The target is (R)-specific enoyl-CoA hydratase: MTQVTNTPYEALEVGQTASYSKTVEERDIQLFAAMSGDHNPVHLDAEFAAATMFKERIAHGMFSGALISAAVACELPGPGTIYLSQQMSFQKPVKIGDILTVRLEILEKLPKFRVRIATRVFNQRDELVVDGEAEILAPRKQQAVTLPTLPTISIG

The starting antibody Fv, with its heavy (H:) and light (L:) chains each numbered sequentially: VH: QVQLVQSGAEVKKPGASVKVSCKASGYTDTIYPLHWVRQAPGQGLEWMGRINTFTGEAKYAPRLQDRVTMTRDTSTSTVYMELSSLRSEDTAVYYCARNVNTFEKNEYYWGQGTTVTVSS VL: DVVMTQSPLSLPVTLGQPASISCKSSQSLLDSDAGYYFNWFQQRPGQSPRRLIYEVSNRDSGVPDRFSGSGSGTDFTLKISRVEAEDVGVYYCMQRYLIPDTFGQGTRLEIK

In silico complex, binder last:
């Protein structure tokens, strides 16, 4: 059982950081395609992708966006955060086997519990994959929350 | 136009430390990694490590990891490389280098080099 | 560590003639990503290095089209179709796919 403690607005400090890492596996891309409906062959078909500028399959750009969402909602500020907006600029493709690290930094605390957060994603070589910024409503109170476990999910 | 400007030449005795700086001028570029590479007289290039200038986290060549520290100061767009317990074999030109590799940009810049001489 | 082995180490060339430099990596590069982290650098006498080729075959900005790169797996090649006087210097291959990043020993190109 995984328990996380959020960081409420009053406890957030400008310059505060957090991170979240994930290795990109083929099943992750298949699951993202299934849930999103994005079946573009550049993500799923190795022969098709080999003929592109990428030379192999790449993850959906918004897969990185999902990782940013996980970091904001589960790491900093964590549970109780309400997402207001997200800007993203895609800088490099993501390949199966990459290790992506989301790095969050609190940029500014704004009135009415709003917070601006830098949301950047790097690969295992410290190359910038996604540049971006979110605005969120921070939690008002500190809470310890147990994260749910997922059911078994099978492909096949 | 981005330039990487390094600190001046250093003469050190064995056992001392040296700290070389590398400052971006023109465009401040604190989100792309910066590498350090050295070249002993008459020798090839040796990678020393890199620093993620946004997070401050560094990766070092295993051969040097016990003696090298890389840090950054985001307010001045400056990266530092410190090498301790200097030996005569550390005599070299020390370069910083930055790679920007995105869909829109592919750029590679080297600093002018900093000569470090270690002699008794 | 990945060892990058260049040949030849010394390359005297007559002006206007072609030149070719080989670089071999000590580890299999079956992973399709390895080529994205393979570069060629030129170091003219008394200067800092300059990138010529990135991702095996792409010329850097300002690099003449007489320079070309190719290769895959463990075998990579830099070619100069017609050597000019300004091409004198030392050429290095580099990989930064696996830590530590490693360079070849260098190939010294000279006009004979």
């Amino acid at each position: 059982m995984t328990q996380v403690t959020n960081t409420p607005y009053e406890a957030l400090e400008v310059g505060q950081t957090a991170s979240y890492s994930k290795t990109v596996e083929e099943r992750d891309i298949q699951l993202f395609a299934a849930m999103s409906g994005d079946h573009n062959p550049v993500h799923l078909d190795a022969e098709f992708a080999a003929a592109t500028m990428f030379k192999e399959r790449i993850a959906h750009g918004m897969f990185s966006g999902a990782l940013i969402s996980a970091a904001v909602a589960c790491e900093l500020p964590g549970p109780g955060t309400i997402y207001l907006s997200q800007q993203m600029s895609f800088q490099k493709p993501v390949k199966i086997g990459d290790i992506l690290t989301v790095r969050l930094e609190i940029l500014e605390k704004l009135p009415k519990f709003r917070v601006r957060i830098a949301t950047r994603v790097f690969n295992q070589r410290d190359e910038l994959v996604v540049d971006g910024e979110a605005e969120i409503l921070a939690p008002r109170k500190q809470q310890a929350v147990t994260l749910p476990t997922l059911p078994t999910i099978s492909i096949g | 136009q981005v330039q990487l400007v390094q600190s001046g030449a250093e003469v050190k005795k064995p056992g001392a430390s040296v700290k070389v700086s590398c400052k971006a001028s023109g465009y401040t570029d604190t989100i792309y990694p910066l590498h350090w590479v050295r070249q002993a007289p008459g020798q090839g290039l040796e990678w020393m490590g890199r620093i993620n200038t946004f997070t401050g986290e560094a990766k070092y060549a295993p051969r040097l990891q016990d003696r090298v520290t890389m840090t950054r100061d985001t307010s001045t767009s400056t990266v530092y490389m410190e090498l301790s317990s200097l030996r005569s074999e550390d005599t070299a030109v020390y370069y910083c280098a930055r790679n920007v590799n995105t869909f829109e940009k592919n750029e590679y810049y080297w600093g002018q080099g900093t000569t470090v001489t270690v002699s008794s | 560590d990945v060892v990058m082995t260049q040949s030849p180490l010394s390359l005297p060339v007559t002006l206007g003639q072609p030149a070719s430099i080989s670089c071999k990596s000590s580890q299999s590069l079956l992973d399709s990503d390895a080529g994205y982290y393979f570069n060629w650098f030129q170091q003219r006498p008394g200067q800092s290095p300059r990138r010529l080729i990135y991702e095996v075959s792409n010329r850097d900005s300002g690099v003449p089209d007489r320079f070309s790169g190719s290769g895959s797996g463990t075998d990579f090649t830099l070619k100069i179709s017609r050597v000019e006087a300004e091409d004198v210097g030392v050429y290095y291959c580099m990989q930064r796919y696996l830590i530590p990043d490693t360079f070849g020993q260098g190939t010294r190109l000279e006009i004979k």

Every structure and shift in binding here comes from computation, not measurement.

What does H:p.Tyr32Phe/H:p.Phe103Leu/L:p.Arg96Tyr do to the starting design?

Prediction: The trio is expected to diminish binding. Originally, H:Tyr32 touches target Leu128, H:Phe103 rests against target Phe54 and residues 90–93, and L:Arg96 forms a salt bridge with target Glu127. The variant cannot be placed reliably, but losing a ring and a charge pair could explain the result. The start remains the working design.

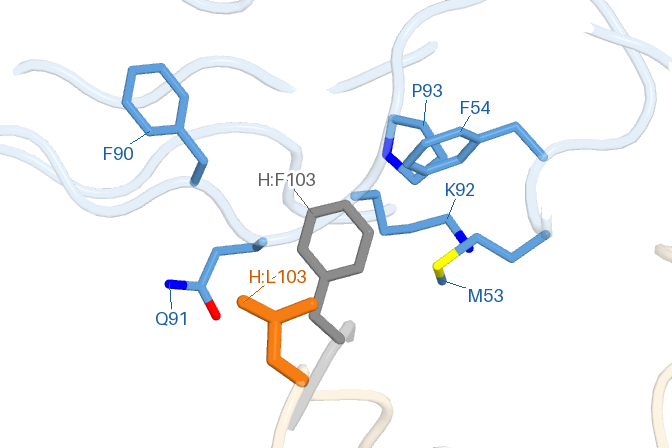
H:p.Phe103Leu overlaid on the earlier pose, old side chain gray and new orange, with target residues including Phe54 and Pro93 in blue. Throughout, dashed lines are the polar contacts of just the one model drawn; only those that persist from model to model count as bonds in the text.

How does H:p.Thr55Glu/L:p.Asp33Met fare?

Prediction: Modelled binding diminishes. H:Thr55 lies against target Arg103, while L:Asp33 pairs with target Lys95 despite sitting near the target's acidic Glu56 and Asp98. Methionine would remove attraction and repulsion alike, and without a dependable structure the cause stays open.

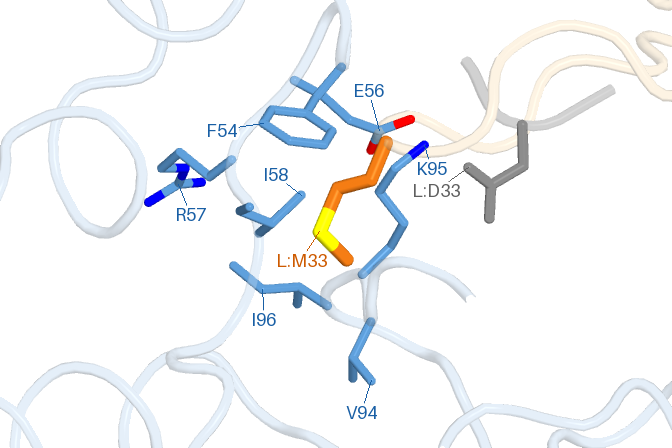
L:p.Asp33Met overlaid on the earlier pose, near target Glu56 and Lys95.

What about H:p.Thr55Arg/H:p.Glu57Gln/L:p.Ser32Asn?

Prediction: This set is predicted to diminish binding. Its geometry is uncertain, but adding positive charge and removing an acid near target Arg103 may cause repulsion. The hydrogen bond from L:Ser32 to target Glu56 is also at risk.

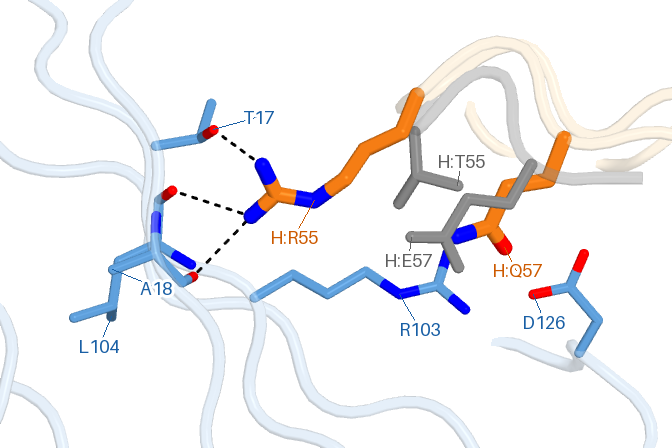
H:p.Thr55Arg/H:p.Glu57Gln with target Thr17, Arg103 and Asp126.

What follows from H:p.Phe103Tyr/H:p.Glu104Leu/L:p.Tyr36Asp?

Prediction: These replacements are predicted to boost binding, and all enter the working design. In CDR-H3, H:Tyr103 keeps phenylalanine's packing and its backbone hydrogen bond to target Gln91, while H:104 has no steady partner before or after. L:Asp36 gives up a hydrogen bond to the backbone of target Phe54, and L:Tyr37 switches its hydrogen bond from target Glu127 to Arg125. These contacts do not readily explain the gain.

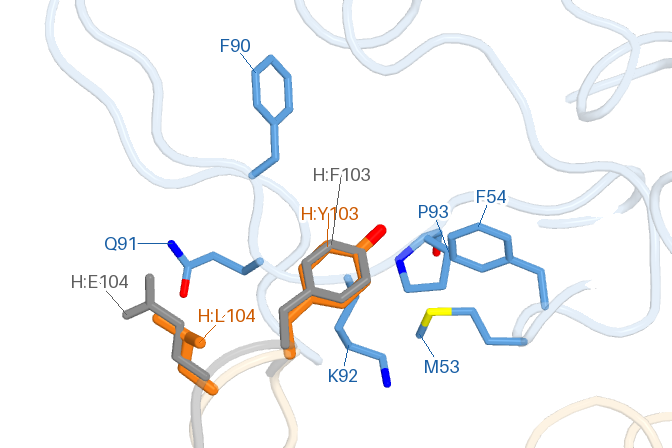
H:p.Phe103Tyr/H:p.Glu104Leu beside target Phe54 and residues 90–93.

How does this working design respond to H:p.Arg50Lys/H:p.Thr102Asn/L:p.Tyr97Trp?

Prediction: Computed binding diminishes. H:Arg50 forms a salt bridge with target Asp126 and a hydrogen bond to the backbone of target Gln124, whereas lysine only grazes that loop, suggesting that charge alone is insufficient. H:Asn102 adds a hydrogen bond to target Gln91 and L:Trp97 preserves the contacts with target Arg125, but neighboring L:Arg96 loses its salt bridge.

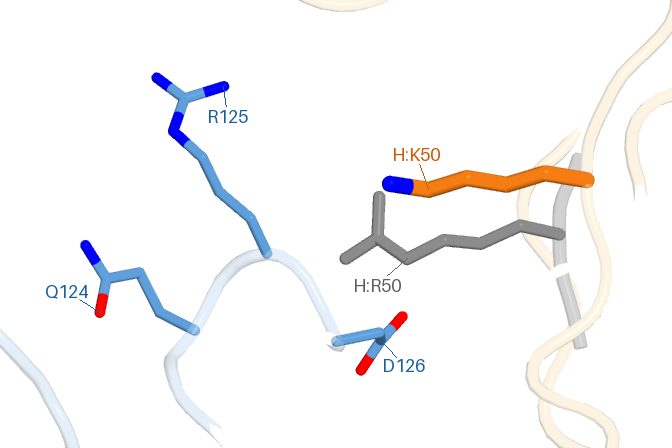
H:p.Arg50Lys with target Gln124, Arg125 and Asp126.

What happens with H:p.Arg50Leu/H:p.Glu57Asn/H:p.Tyr103Gln?

Prediction: Binding is expected to diminish sharply. No trustworthy pose emerges, but the replacements remove the charges behind two salt bridges, H:Arg50 to target Asp126 and H:Glu57 to target Arg103. The ring at H:103 goes too, so several losses may add up.

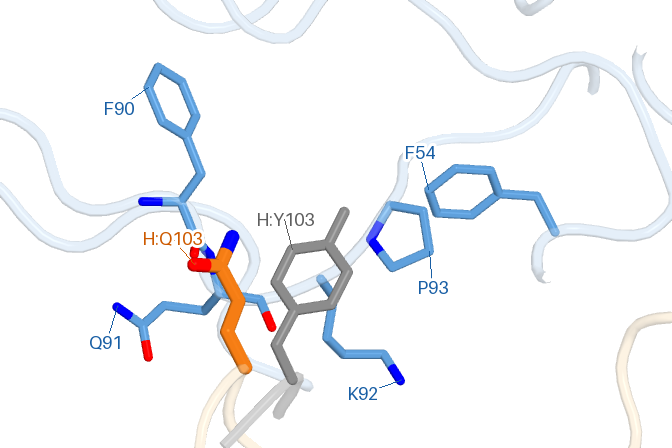
H:p.Tyr103Gln overlaid on the earlier pose, near target Phe54 and Pro93.

Where does H:p.Asn52Tyr/H:p.Lys59Arg/H:p.Tyr103Met lead?

Prediction: It leads to greatly diminished binding in the model. H:Asn52 sits against target Asp126, which H:Lys59 only brushes. Tyrosine might crowd that spot, and flexible methionine may substitute poorly for a flat ring, though the new contacts are unresolved.

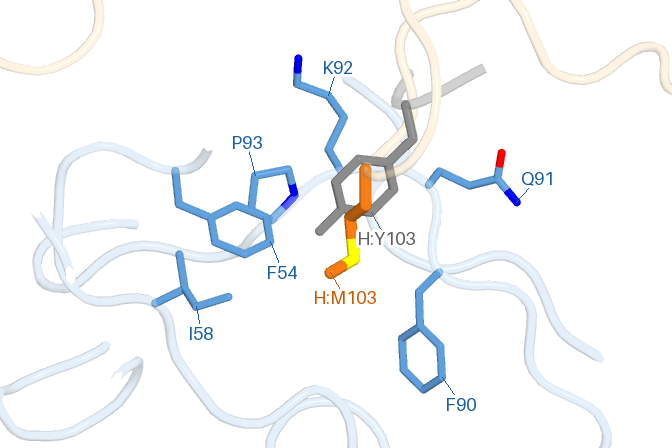
H:p.Tyr103Met with target Phe54, Ile58 and residues 90–93.

What is the effect of H:p.Asn101Asp/H:p.Leu104Phe?

Prediction: The pair boosts predicted binding and joins the working design. H:Phe104 lies against target Gln91, where leucine had no lasting contact, and H:101 still bonds to target Lys92, now through backbone. Hydrogen bonds to target Asp126 and Glu127 return, while one to target Arg125 and the H:Glu57 salt bridge disappear. The added ring surface plausibly helps, but neither replacement is tested alone.

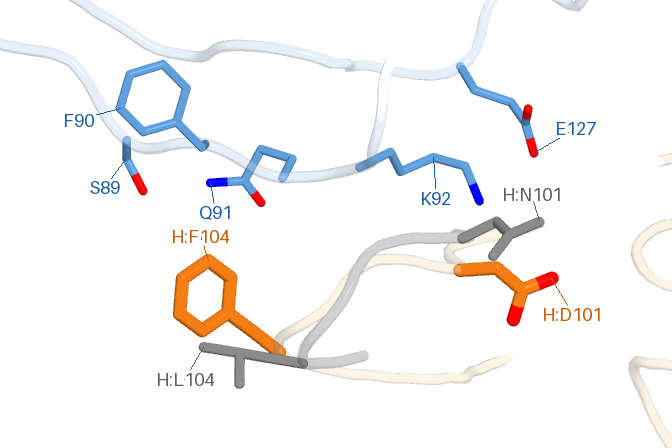
H:p.Asn101Asp/H:p.Leu104Phe near target Ser89, Gln91 and Lys92.

How does H:p.Asp101Asn/H:p.Tyr103Phe/L:p.Arg96Gly compare?

Prediction: This trial is expected to diminish binding. Both heavy-chain positions keep their contacts. Glycine at L:96, however, forfeits the salt bridge to target Glu127 and scarcely reaches target Arg125, making it the likeliest cause.

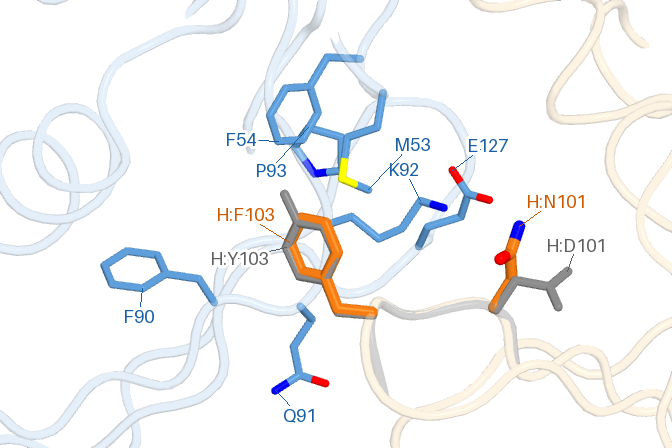
H:p.Asp101Asn/H:p.Tyr103Phe with target Phe54, Lys92 and Glu127.

What comes of H:p.Tyr32Trp/H:p.Tyr103His?

Prediction: Modelled binding diminishes steeply, with no reliable structure to inspect. Tryptophan may be too bulky where H:Tyr32 meets target Leu128, and histidine offers a smaller, more polar ring to the target's hydrophobic Phe54, Phe90 and Pro93.

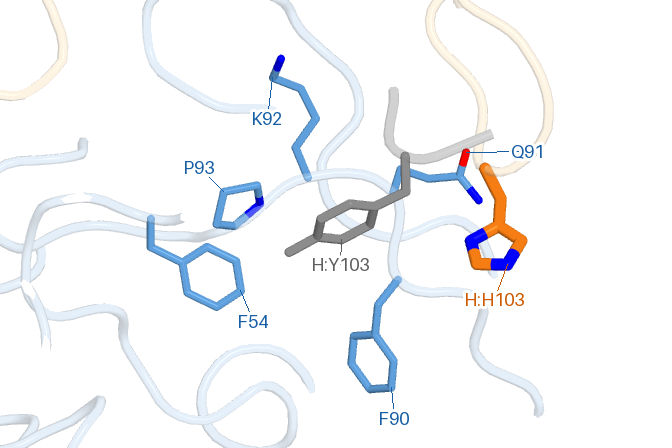
H:p.Tyr103His overlaid on the earlier pose, beside target Phe54, Phe90 and Pro93.

What if CDR-H3 takes H:p.Asp101Trp/H:p.Thr102His/H:p.Tyr103Leu?

Prediction: Greatly diminished binding is expected. In the working design, these three residues hold target Gln91 and Lys92, partly through backbone hydrogen bonds that need precise spacing. Two larger side chains and the loss of tyrosine could upset that fit, although the variant's placement is uncertain.

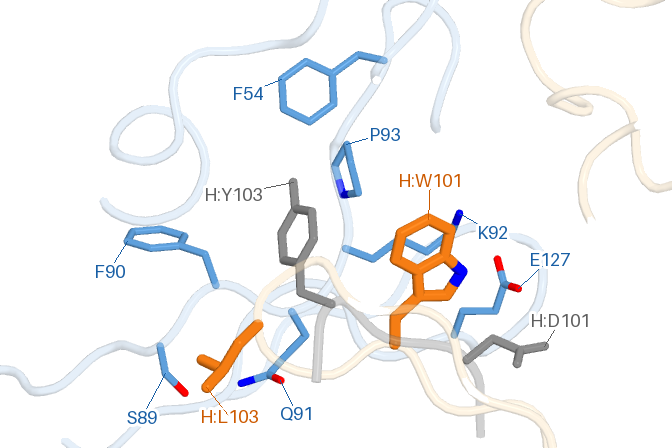
H:p.Asp101Trp/H:p.Tyr103Leu near target Phe54 and residues 89–93.

And H:p.Phe54Trp/H:p.Asp101Tyr/L:p.Arg96Gly?

Prediction: Together they are predicted to diminish binding severely. H:Phe54 nestles among target Arg103, Glu105, Arg120 and Phe122, and H:Asp101 bonds to target Lys92. With no credible pose, crowding at either site is only a guess, but glycine again rules out the salt bridge to target Glu127.

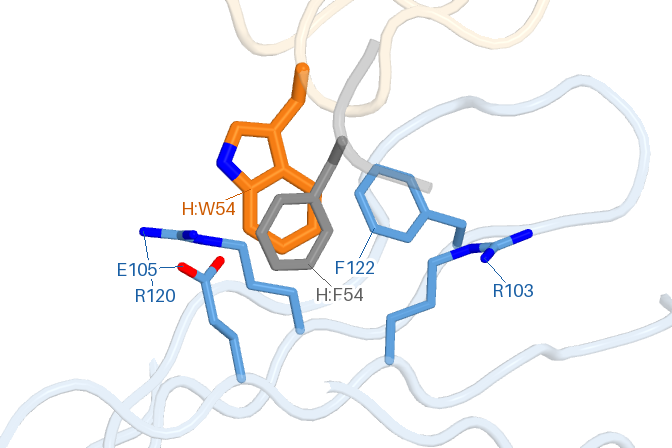
H:p.Phe54Trp among target Arg103, Glu105, Arg120 and Phe122.

What does H:p.Phe54Met/H:p.Tyr103Arg/L:p.Asp36Glu bring?

Prediction: It diminishes computed binding. H:Met54 retains only target Arg103 of the ring's four partners. H:Arg103 keeps the backbone bond to target Gln91 but loses tyrosine's packing. L:Asp36 pairs with target Lys95 in the working design, whereas glutamate hardly makes contact. All three losses may contribute.

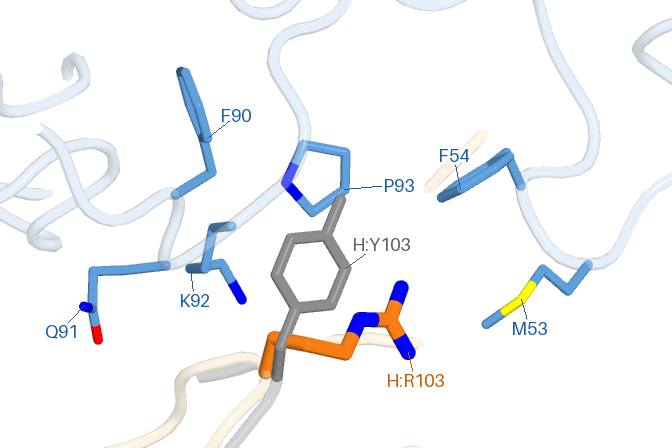
H:p.Tyr103Arg with target Phe54 and residues 90–93.

How does H:p.Asp29Phe/H:p.Asp101Asn/H:p.Tyr103Phe turn out?

Prediction: A large boost in binding is predicted, making this the working design. H:Asn101 keeps its bond to target Lys92, and H:Phe103 holds target residues 90–93 but leaves target Phe54. H:Thr30 and H:Thr102 gain hydrogen bonds to target Arg103 and Gln91, respectively, while H:Phe54 trades target Arg120 and Phe122 for Thr17.

H:29 makes no steady target contact as either residue, so any benefit may be indirect, perhaps through the shape of CDR-H1. The same two CDR-H3 replacements lost ground alongside L:p.Arg96Gly, which shows that the accompanying replacement matters but does not isolate H:Phe29.

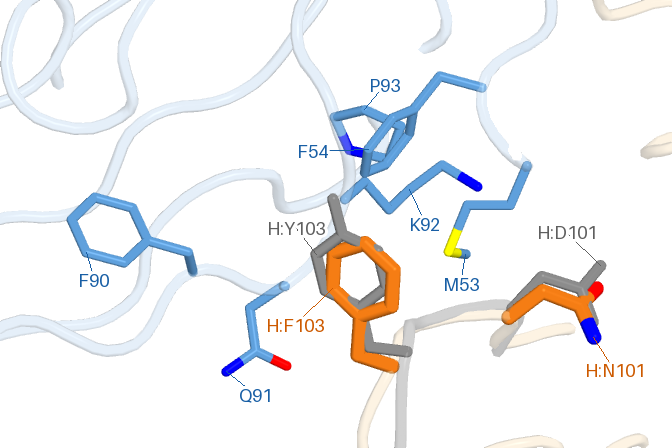
H:p.Asp101Asn/H:p.Tyr103Phe beside target Phe54 and residues 90–93.

What results from H:p.Ile31Phe/H:p.Phe54Tyr/H:p.Phe103Tyr?

Prediction: Binding diminishes greatly in the model. H:Phe31 keeps target Leu128 but exchanges target Arg120 for Asp131. H:Tyr54 leaves target Thr17, regains target Arg120 and Phe122, and bonds to target Glu105, while H:Tyr103 recovers target Phe54. However, the H:Thr30 and H:Thr102 hydrogen bonds vanish, as does H:Phe104's contact with target Ser89. The bulkier residues may gain local contacts at the expense of the overall fit.

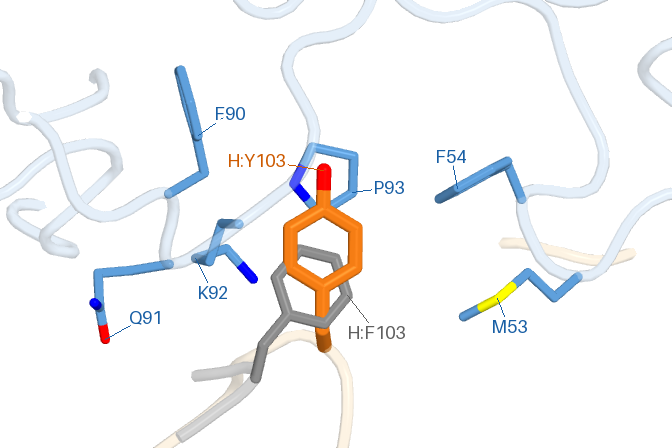
H:p.Phe103Tyr with target Met53, Phe54 and residues 90–93.

The best design overall carries H:p.Asp29Phe/H:p.Glu104Phe/L:p.Tyr36Asp relative to the start and is predicted to bind far better: VH: QVQLVQSGAEVKKPGASVKVSCKASGYTFTIYPLHWVRQAPGQGLEWMGRINTFTGEAKYAPRLQDRVTMTRDTSTSTVYMELSSLRSEDTAVYYCARNVNTFFKNEYYWGQGTTVTVSS VL: DVVMTQSPLSLPVTLGQPASISCKSSQSLLDSDAGDYFNWFQQRPGQSPRRLIYEVSNRDSGVPDRFSGSGSGTDFTLKISRVEAEDVGVYYCMQRYLIPDTFGQGTRLEIK

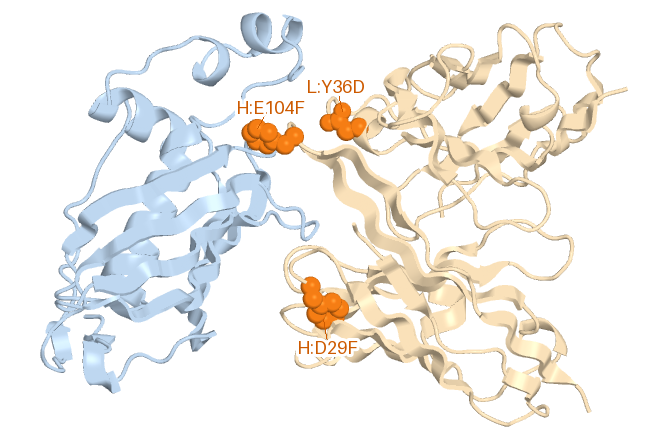
The final complex, target pale blue and binder pale orange, with side chains that differ from the start as orange spheres.

For this target, the predictions favor phenylalanine or tyrosine at H:103, against target residues 90–93, with phenylalanine in the best design. Beside it, they favor compact polar residues at H:101 and H:102, and phenylalanine at H:104 against target Ser89 and Gln91. Arginines at H:50 and L:96 complement the target's acidic Asp126 and Glu127, supported along that loop by H:Asn52, L:Tyr37 and L:Tyr97. Hydrophobic H:Ile31 covers target Arg120 and Leu128, and H:Phe54 covers target Thr17 and Arg103. H:Phe29 and L:Asp36 accompany gains without steady contacts in the final complex.

The predictions disfavor aliphatic, charged or smaller polar residues at H:103, replacing either arginine, and adding bulk at H:31, H:52, H:54, H:101 or H:102. Because every trial combines replacements, these preferences are firmest where they recur, above all at H:103.